How can a small protein grip a surface where aromatic and other nonpolar side chains lie among positively charged lysines and arginines? That is the problem posed by this site, formed from strands and helices of a polymerase nucleotidyl transferase domain-containing protein from a viral metagenome.

Target sequence: METTKNKLPDNINLFFKELSEYLNTKILYFGSVQRGDYFPGKSDIDVDIFTENEHSIMTKMQHFLNVDKHKFKRFAWRLNHNNTMAYGHKIMYKNKEHNFNVEFSIYNEKYRKCILKEHLAKTDLPFYAIWLLIILKIIYYNLHLLNYDIFKYLKRKVLTFGIGLPDDQFIVLDDSK

Starting minibinder, 64 residues: MTTVRVQVKNEEHLERILYKIFDALGPKYPDMEPDIIEEDGNLYIEFEVFDEDLEEAERVVAGQ

Backbone model:
């Protein structure tokens, strides 16, 4: 989680190192940067930040990233493994100078263990889900055959299928029929 | 996709409605992350559903 399975450019690694030092906290990577469907320069970089003081971290991030405070959106998420509610703040940051996007998710430290468990599960998508994401991203990024709304819809469907079909929604078909 | 917005009274009401949303829609949307929005002293939940689920989503939040 503190490193990526996909190599990031040195300037992006420097950005995260400087931000981590500025915030005095670790930045933990998840999502496609940890999977085989990562498209360099196209895919967003997903990261978690855990803190005992969310307001303090967001204020520091506002200054470091040079963004308005209203860009931070509070959100809720019910964890699949224990059905408890988790709350956090999210910001989509676009770095125009170096052409990369980051989705920051900021949580209270009390959620660290349960959120990391959930994000690890999302990193270990079934191989067929990774293949579908690769194909979808080729169609969108390389062939330009989809608009963003259709891409977003199909991507969410593939992720829902790969994540949301644990035992009762995922049918393992026997090749005998 | 369509955005569904519901106004809630306070944090306790917010959590009750969130559990209703997740109970009804969670099986179809295991990665759902509703936004919590404060505008002009009012508290709202926003979330997106596929068009085929819009009636169910509206029914889930219509009780409040």
């Amino acid at each position: 989680m503190e490193t990526t399975k996909n190599k990031l450019p040195d300037n992006i690694n420097l950005f995260f190192k400087e931000l981590s030092e500025y915030l005095n906290t670790k930045i933990l990577y998840f999502g496609s940067v940890q999977r085989g469907d990562y498209f360099p320069g196209k895919s967003d970089i997903d990261v978690d930040i855990f803190t005992e003081n969310e307001h303090s971290i967001m204020t520091k991030m506002q200054h470091f990233l040079n963004v308005d405070k209203h860009k931070f959106k509070r959100f809720a998420w019910r964890l699949n493994h224990n059905n408890t509610m988790a709350y956090g703040h999210k910001i989509m940051y676009k770095n125009k100078e170096h052409n990369f996007n980051v989705e920051f998710s900021i949580y209270n430290e009390k959620y660290r263990k349960c959120i990391l468990k959930e994000h690890l599960a999302k990193t270990d998508l079934p191989f067929y889900a990774i293949w579908l994401l690769i194909i979808l991203k080729i169609i969108y990024y390389n062939l330009h055959l989809l608009n963003y709304d259709i891409f977003k819809y199909l991507k969410r469907k593939v992720l829902t299928f790969g994540i949301g079909l644990p035992d009762d929604q995922f049918i393992v078909l026997d090749d005998s029929k | 996709m369509t955005t569904v917005r519901v106004q809630v009274k306070n944090e306790e009401h917010l959590e009750r409605i969130l559990y209703k949303i997740f109970d009804a829609l969670g099986p179809k949307y295991p990665d759902m992350e509703p936004d919590i929005i404060e505008e002009d002293g009012n508290l709202y939940i926003e979330f997106e559903v596929f068009d085929e689920d819009l009636e169910e989503a509206e029914r889930v939040v219509a009780g409040q």

All structures and binding effects here are computed, and experiments would be needed to confirm them. Each step mutates the current lead, initially the starting design, and only improvements are carried forward.

## Step 1: F22

What follows from F to M at position 22, where the binder's first helix meets target W77, R78 and M85? The variant scores far below the current lead. The model cannot place it reliably, which suggests that a flexible chain substitutes poorly for the flat ring.

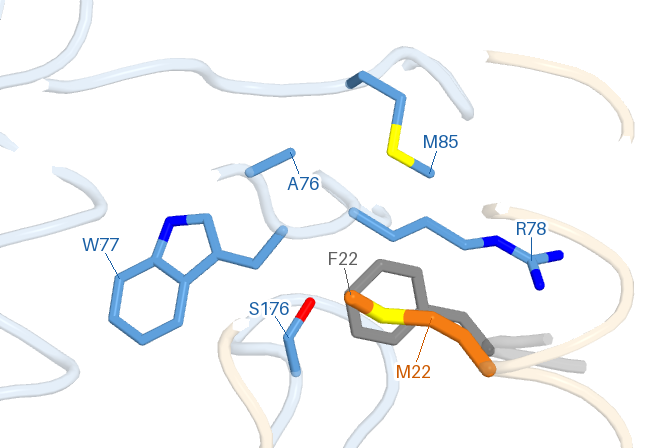
F to M at position 22, with the old side chain gray, the new one orange, and target residues including W77, R78 and M85 blue. Dashes in these pictures mark polar contacts in a single prediction; the text counts only contacts that most of the models share.

## Step 2: M1

Binder M1 rests against target R156, so what does M to E at position 1 do? Predicted affinity is essentially unchanged. The glutamate sits near the similarly charged target D149, while binder Y29 picks up contact with R156, perhaps compensating.

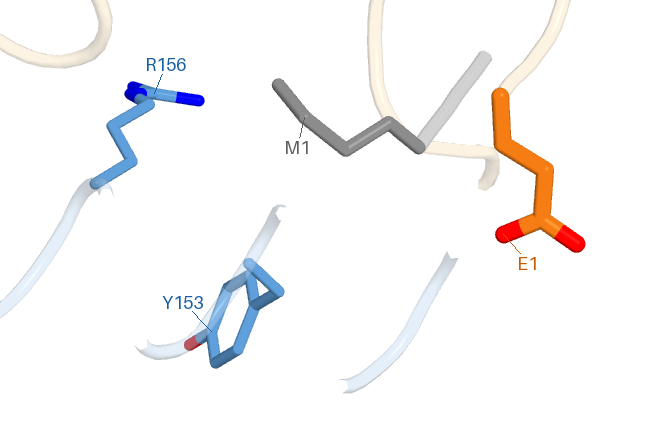
M to E at position 1, beside target Y153 and R156.

## Step 3: E33

On the binder's second strand, E33 lies against target F75 and W77 and forms a salt bridge with K90. How does E to I at position 33 fare? It is inferior by the score. Isoleucine keeps both aromatic contacts and binder D35 takes over the bridge, so the cost may lie in placing a branched, nonpolar group here.

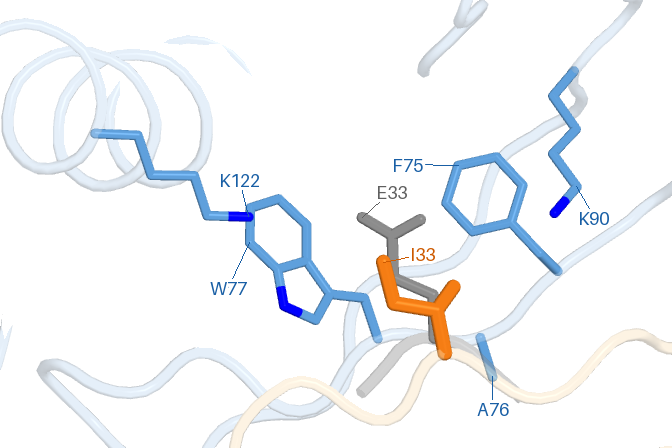
E to I at position 33, with target F75, W77 and K90.

## Step 4: P27

Does P to K at position 27 matter, given that this first-helix proline only grazes target Q169? The variant scores about level with the current lead. Lysine finds no lasting partner, consistent with a peripheral position.

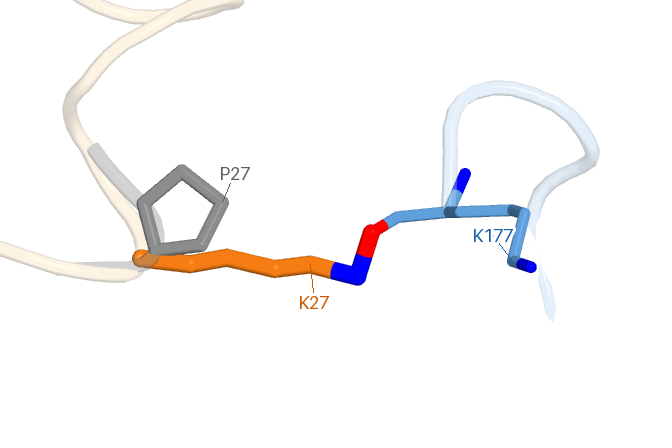
P to K at position 27 near target K177, with the old binder overlaid on the new pose.

## Step 5: P34

Binder P34, in the second strand, shares a backbone hydrogen bond with target A76. What comes of P to A at position 34? The mutation is expected to enhance affinity, and the variant becomes the current lead.

The bond persists, and binder E15, F22 and D31 gain contact with target M85, A76 and W77, respectively. Hydrogen bonds to target Y87 and R78 disappear, as does binder Y19's contact with R78. Proline restricts backbone geometry, so alanine may let the strand settle more naturally.

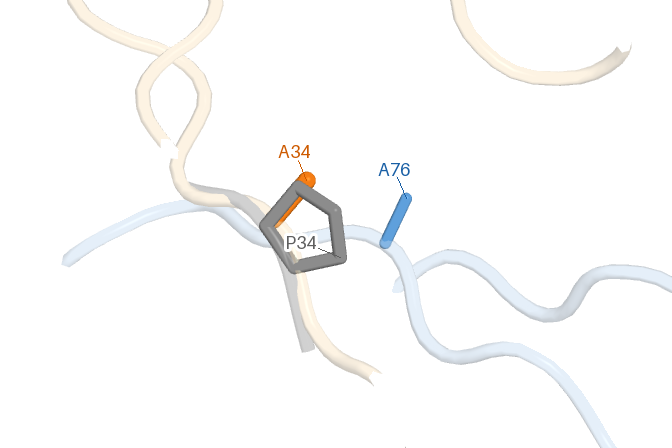
P to A at position 34, beside target A76.

## Step 6: A34

With that alanine bonded to the backbone of target A76, what about A to E at position 34? Binding is far less likely, by the model. The backbone bond survives, but binder F22 shifts from target A76 and W77 toward N83, and binder E33 nears the negative target E103. A longer, charged side chain probably disturbs the surrounding fit.

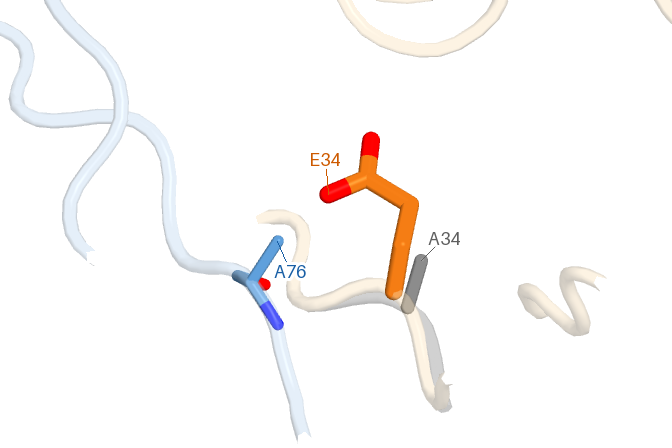
A to E at position 34, beside target A76.

## Step 7: I36

Binder I36 pairs with the backbone of target R74 and touches R74, F75 and Y87. How does the second strand take I to V at position 36? The variant scores below the current lead. Backbone pairing holds, but the Y87 contact goes, along with a bridge from binder D35 to target K90. Valine, one carbon smaller, seems to lack the reach.

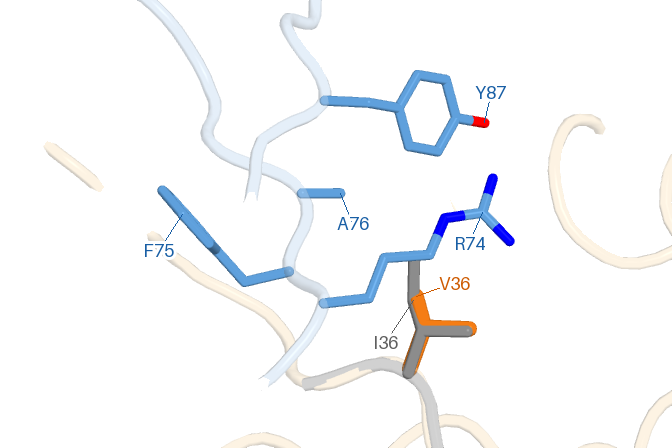
I to V at position 36, with target R74, F75 and Y87.

## Step 8: E52

What does E to D at position 52 do, where the binder's second helix forms a salt bridge with target K157? Expected affinity hardly moves. The shorter aspartate holds no regular target contact, suggesting that this bridge contributes little.

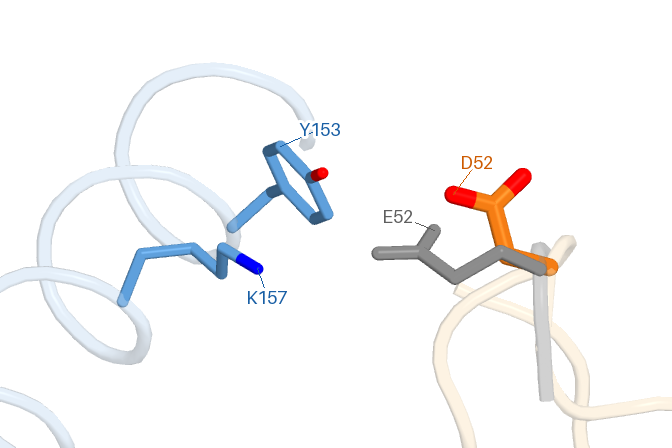
E to D at position 52, with target Y153 and K157.

## Step 9: L18

Binder L18, in the first helix, nestles among target A76, M85 and Y87. What is the effect of L to K at position 18? It is expected to reduce affinity sharply. No dependable bound arrangement emerges, probably because this largely nonpolar patch cannot repay the cost of stripping water from a charge.

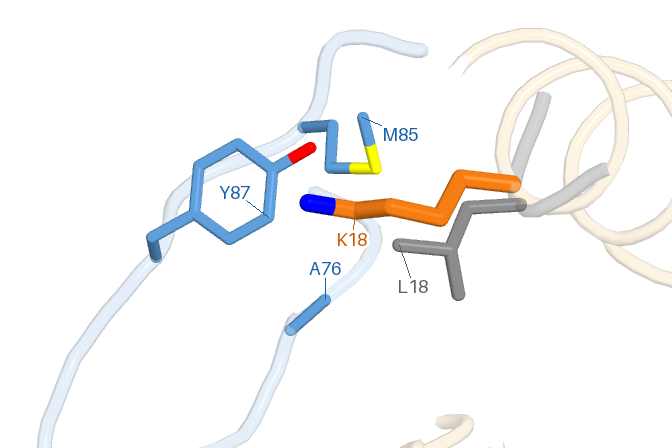
L to K at position 18, overlaid on the earlier pose beside target A76, M85 and Y87.

## Step 10: L14

One helical turn away, binder L14 just brushes target R74. How does L to F at position 14 compare? It is far inferior by the score. The ring reaches target Y87, but binder E15 and D31 lose contact with target M85 and W77, respectively. The added bulk may shift the binder.

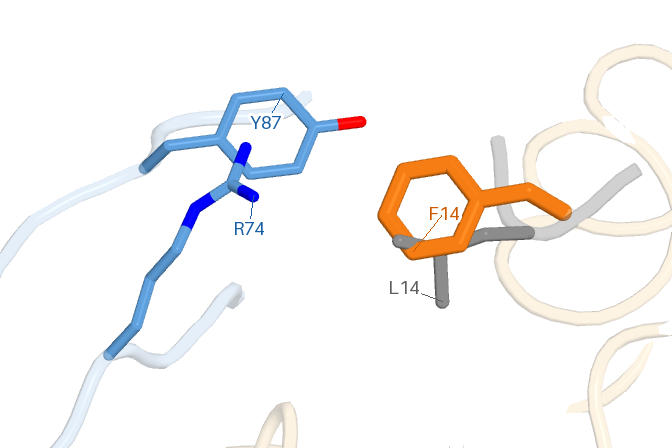
L to F at position 14, with target R74 and Y87.

## Step 11: F22

Binder F22 now touches target A76, W77, R78 and M85. What happens with F to W at position 22? The variant is less likely to bind, by the model. Tryptophan retains only R78 and M85, and binder L18 loses A76, so the larger ring appears to fit less well.

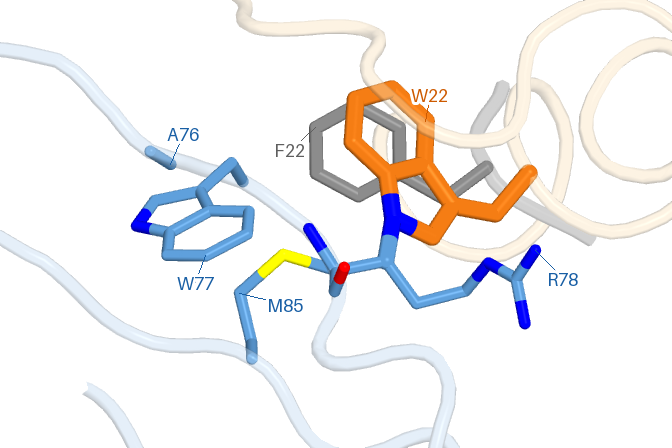
F to W at position 22, with target A76, W77, R78 and M85.

## Step 12: L14

What does L to Y at position 14 bring, where leucine makes only glancing contact with target R74? The result scores far below the current lead. Tyrosine hydrogen-bonds to R74 and meets target Y87, yet binder E15 again leaves target M85. As with phenylalanine, aromatic bulk is the likely problem.

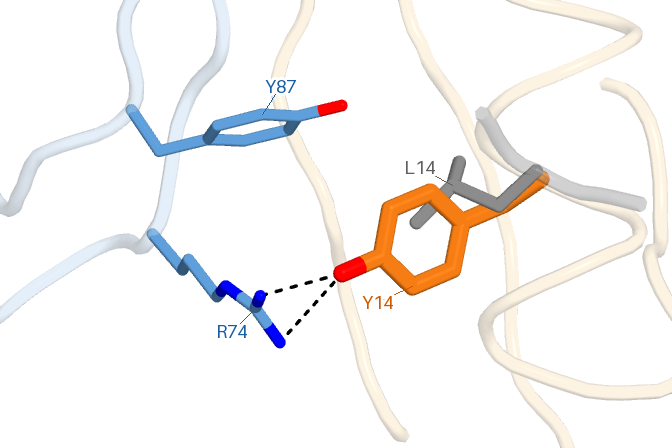
L to Y at position 14, with target R74 and Y87.

## Step 13: E11

Binder E11, in the first helix, forms a salt bridge with target R74. How does E to W at position 11 turn out? It is expected to reduce affinity. Tryptophan lies against target R74 and Y87, but the bridge is gone, as is binder D35's to target K90. The added packing apparently cannot replace charge pairing.

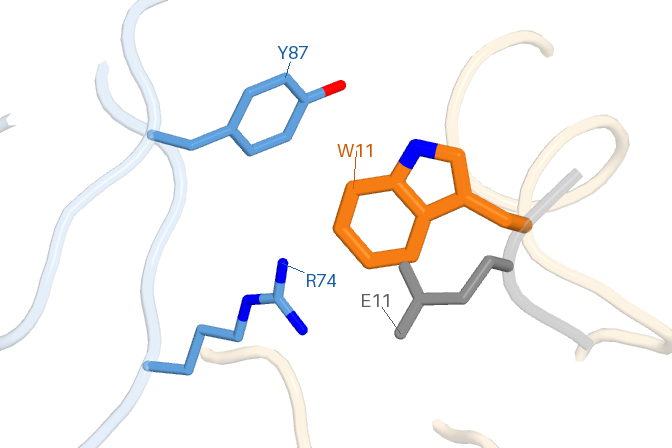
E to W at position 11, with target R74 and Y87.

## Step 14: E33

Binder E33 still touches target F75 and W77 and pairs with K90. What about E to Q at position 33? This variant is superior by the score and becomes the current lead, retaining A34.

Glutamine keeps both aromatic contacts without the salt bridge, while binder D35 pairs with K90. Isoleucine also removes the charge but scores below its own parent, so neutrality alone seems insufficient. Glutamate's shape with an uncharged polar tip may be what suits this spot.

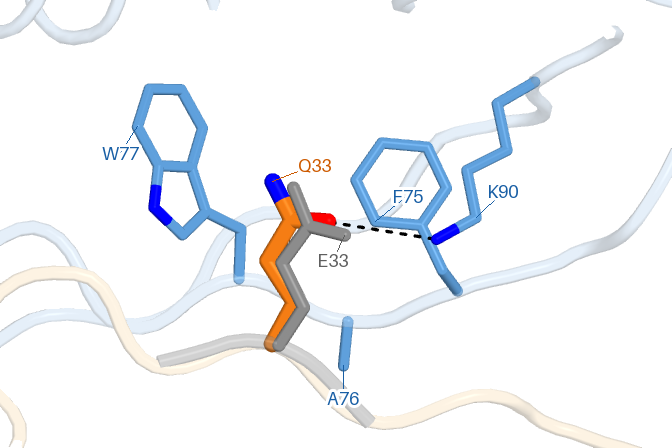
E to Q at position 33, with target F75, W77 and K90.

## Step 15: D31

Binder loop residue D31 hydrogen-bonds to target W77, bridges to K122, touches I163 and sits near the negative E118. What results from D to W at position 31? The two designs score about alike. Tryptophan instead contacts target R156, L159 and T160, hydrogen-bonding to T160 and the R156 backbone. One set of interactions may offset the other.

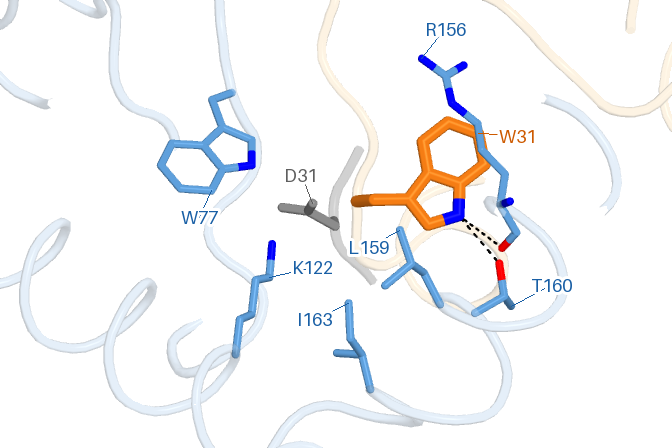
D to W at position 31, with target W77, K122, R156, L159 and T160.

## Step 16: E11

How does E to K at position 11 play out, where glutamate pairs with target R74? The variant scores below the current lead. Lysine has no stable target contact, and binder D31 and M32 lose hydrogen bonds to target W77 and R78. Together with the tryptophan result, this points to a preference for negative charge.

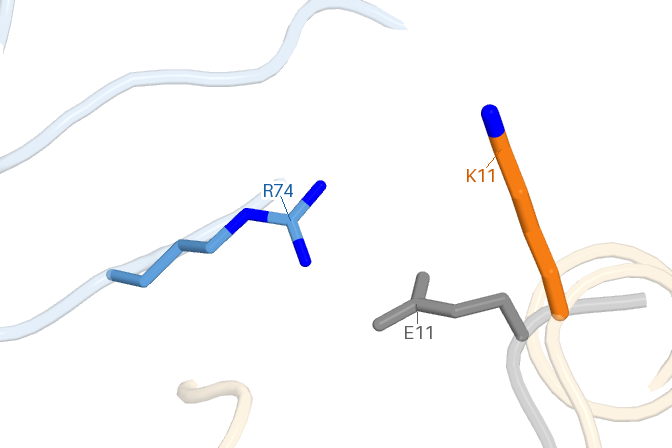
E to K at position 11, beside target R74.

## Step 17: M32

Binder loop residue M32 bonds backbone to backbone with target R78. Does M to F at position 32 make a difference? Predicted affinity stays much the same. Nearby contacts shuffle but the bond remains, suggesting that the main chain does the work here.

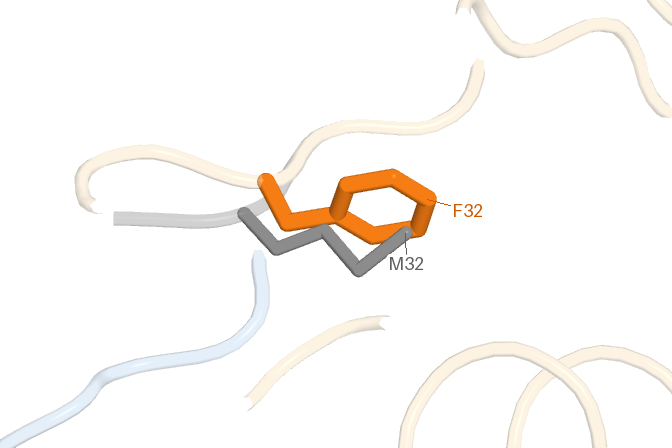
M to F at position 32, with no target residue close enough to draw.

## Step 18: F22

What does F to A at position 22 do to a design whose ring spans target A76, W77, R78 and M85? Binding is less likely, by the model. Alanine touches only R78, presumably leaving the patch underfilled. The contacts do not explain why methionine costs more, though that mutation is made on a different lead.

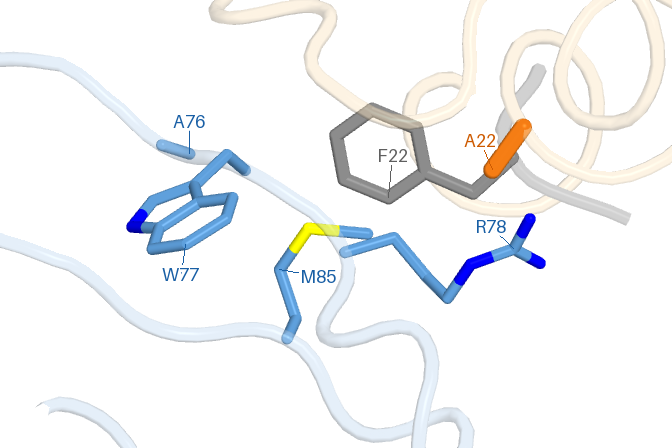
F to A at position 22, with target A76, W77, R78 and M85.

## What this target wants

The best design carries P to A at position 34 and E to Q at position 33. It scores far above the start, with a confidently predicted interface.

Final sequence: MTTVRVQVKNEEHLERILYKIFDALGPKYPDMQADIIEEDGNLYIEFEVFDEDLEEAERVVAGQ

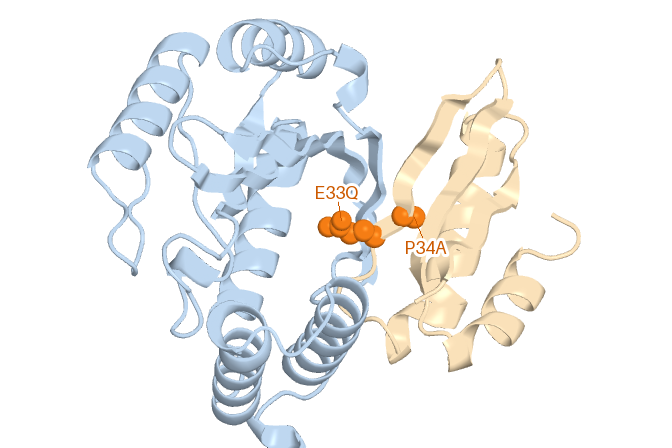
The final complex, with the target pale blue, the binder pale orange and the mutated side chains as orange spheres.

The predictions favor a binder helix with leucine at 18 and phenylalanine at 22 covering the patch around target A76 and M85, plus glutamate at 11 facing target R74. Alongside it, they favor a strand paired with the target's backbone, carrying neutral, polar glutamine at 33, small alanine at 34 and isoleucine at 36 to reach target Y87. Binder positions 1, 27, 31, 32 and 52 each tolerate the one replacement tried.

By the model, the things to avoid are aromatic bulk at 14, lysine at 18, isoleucine at 33, proline or glutamate at 34, a shorter side chain at 36, and giving up either the acid at 11 or the phenyl ring at 22.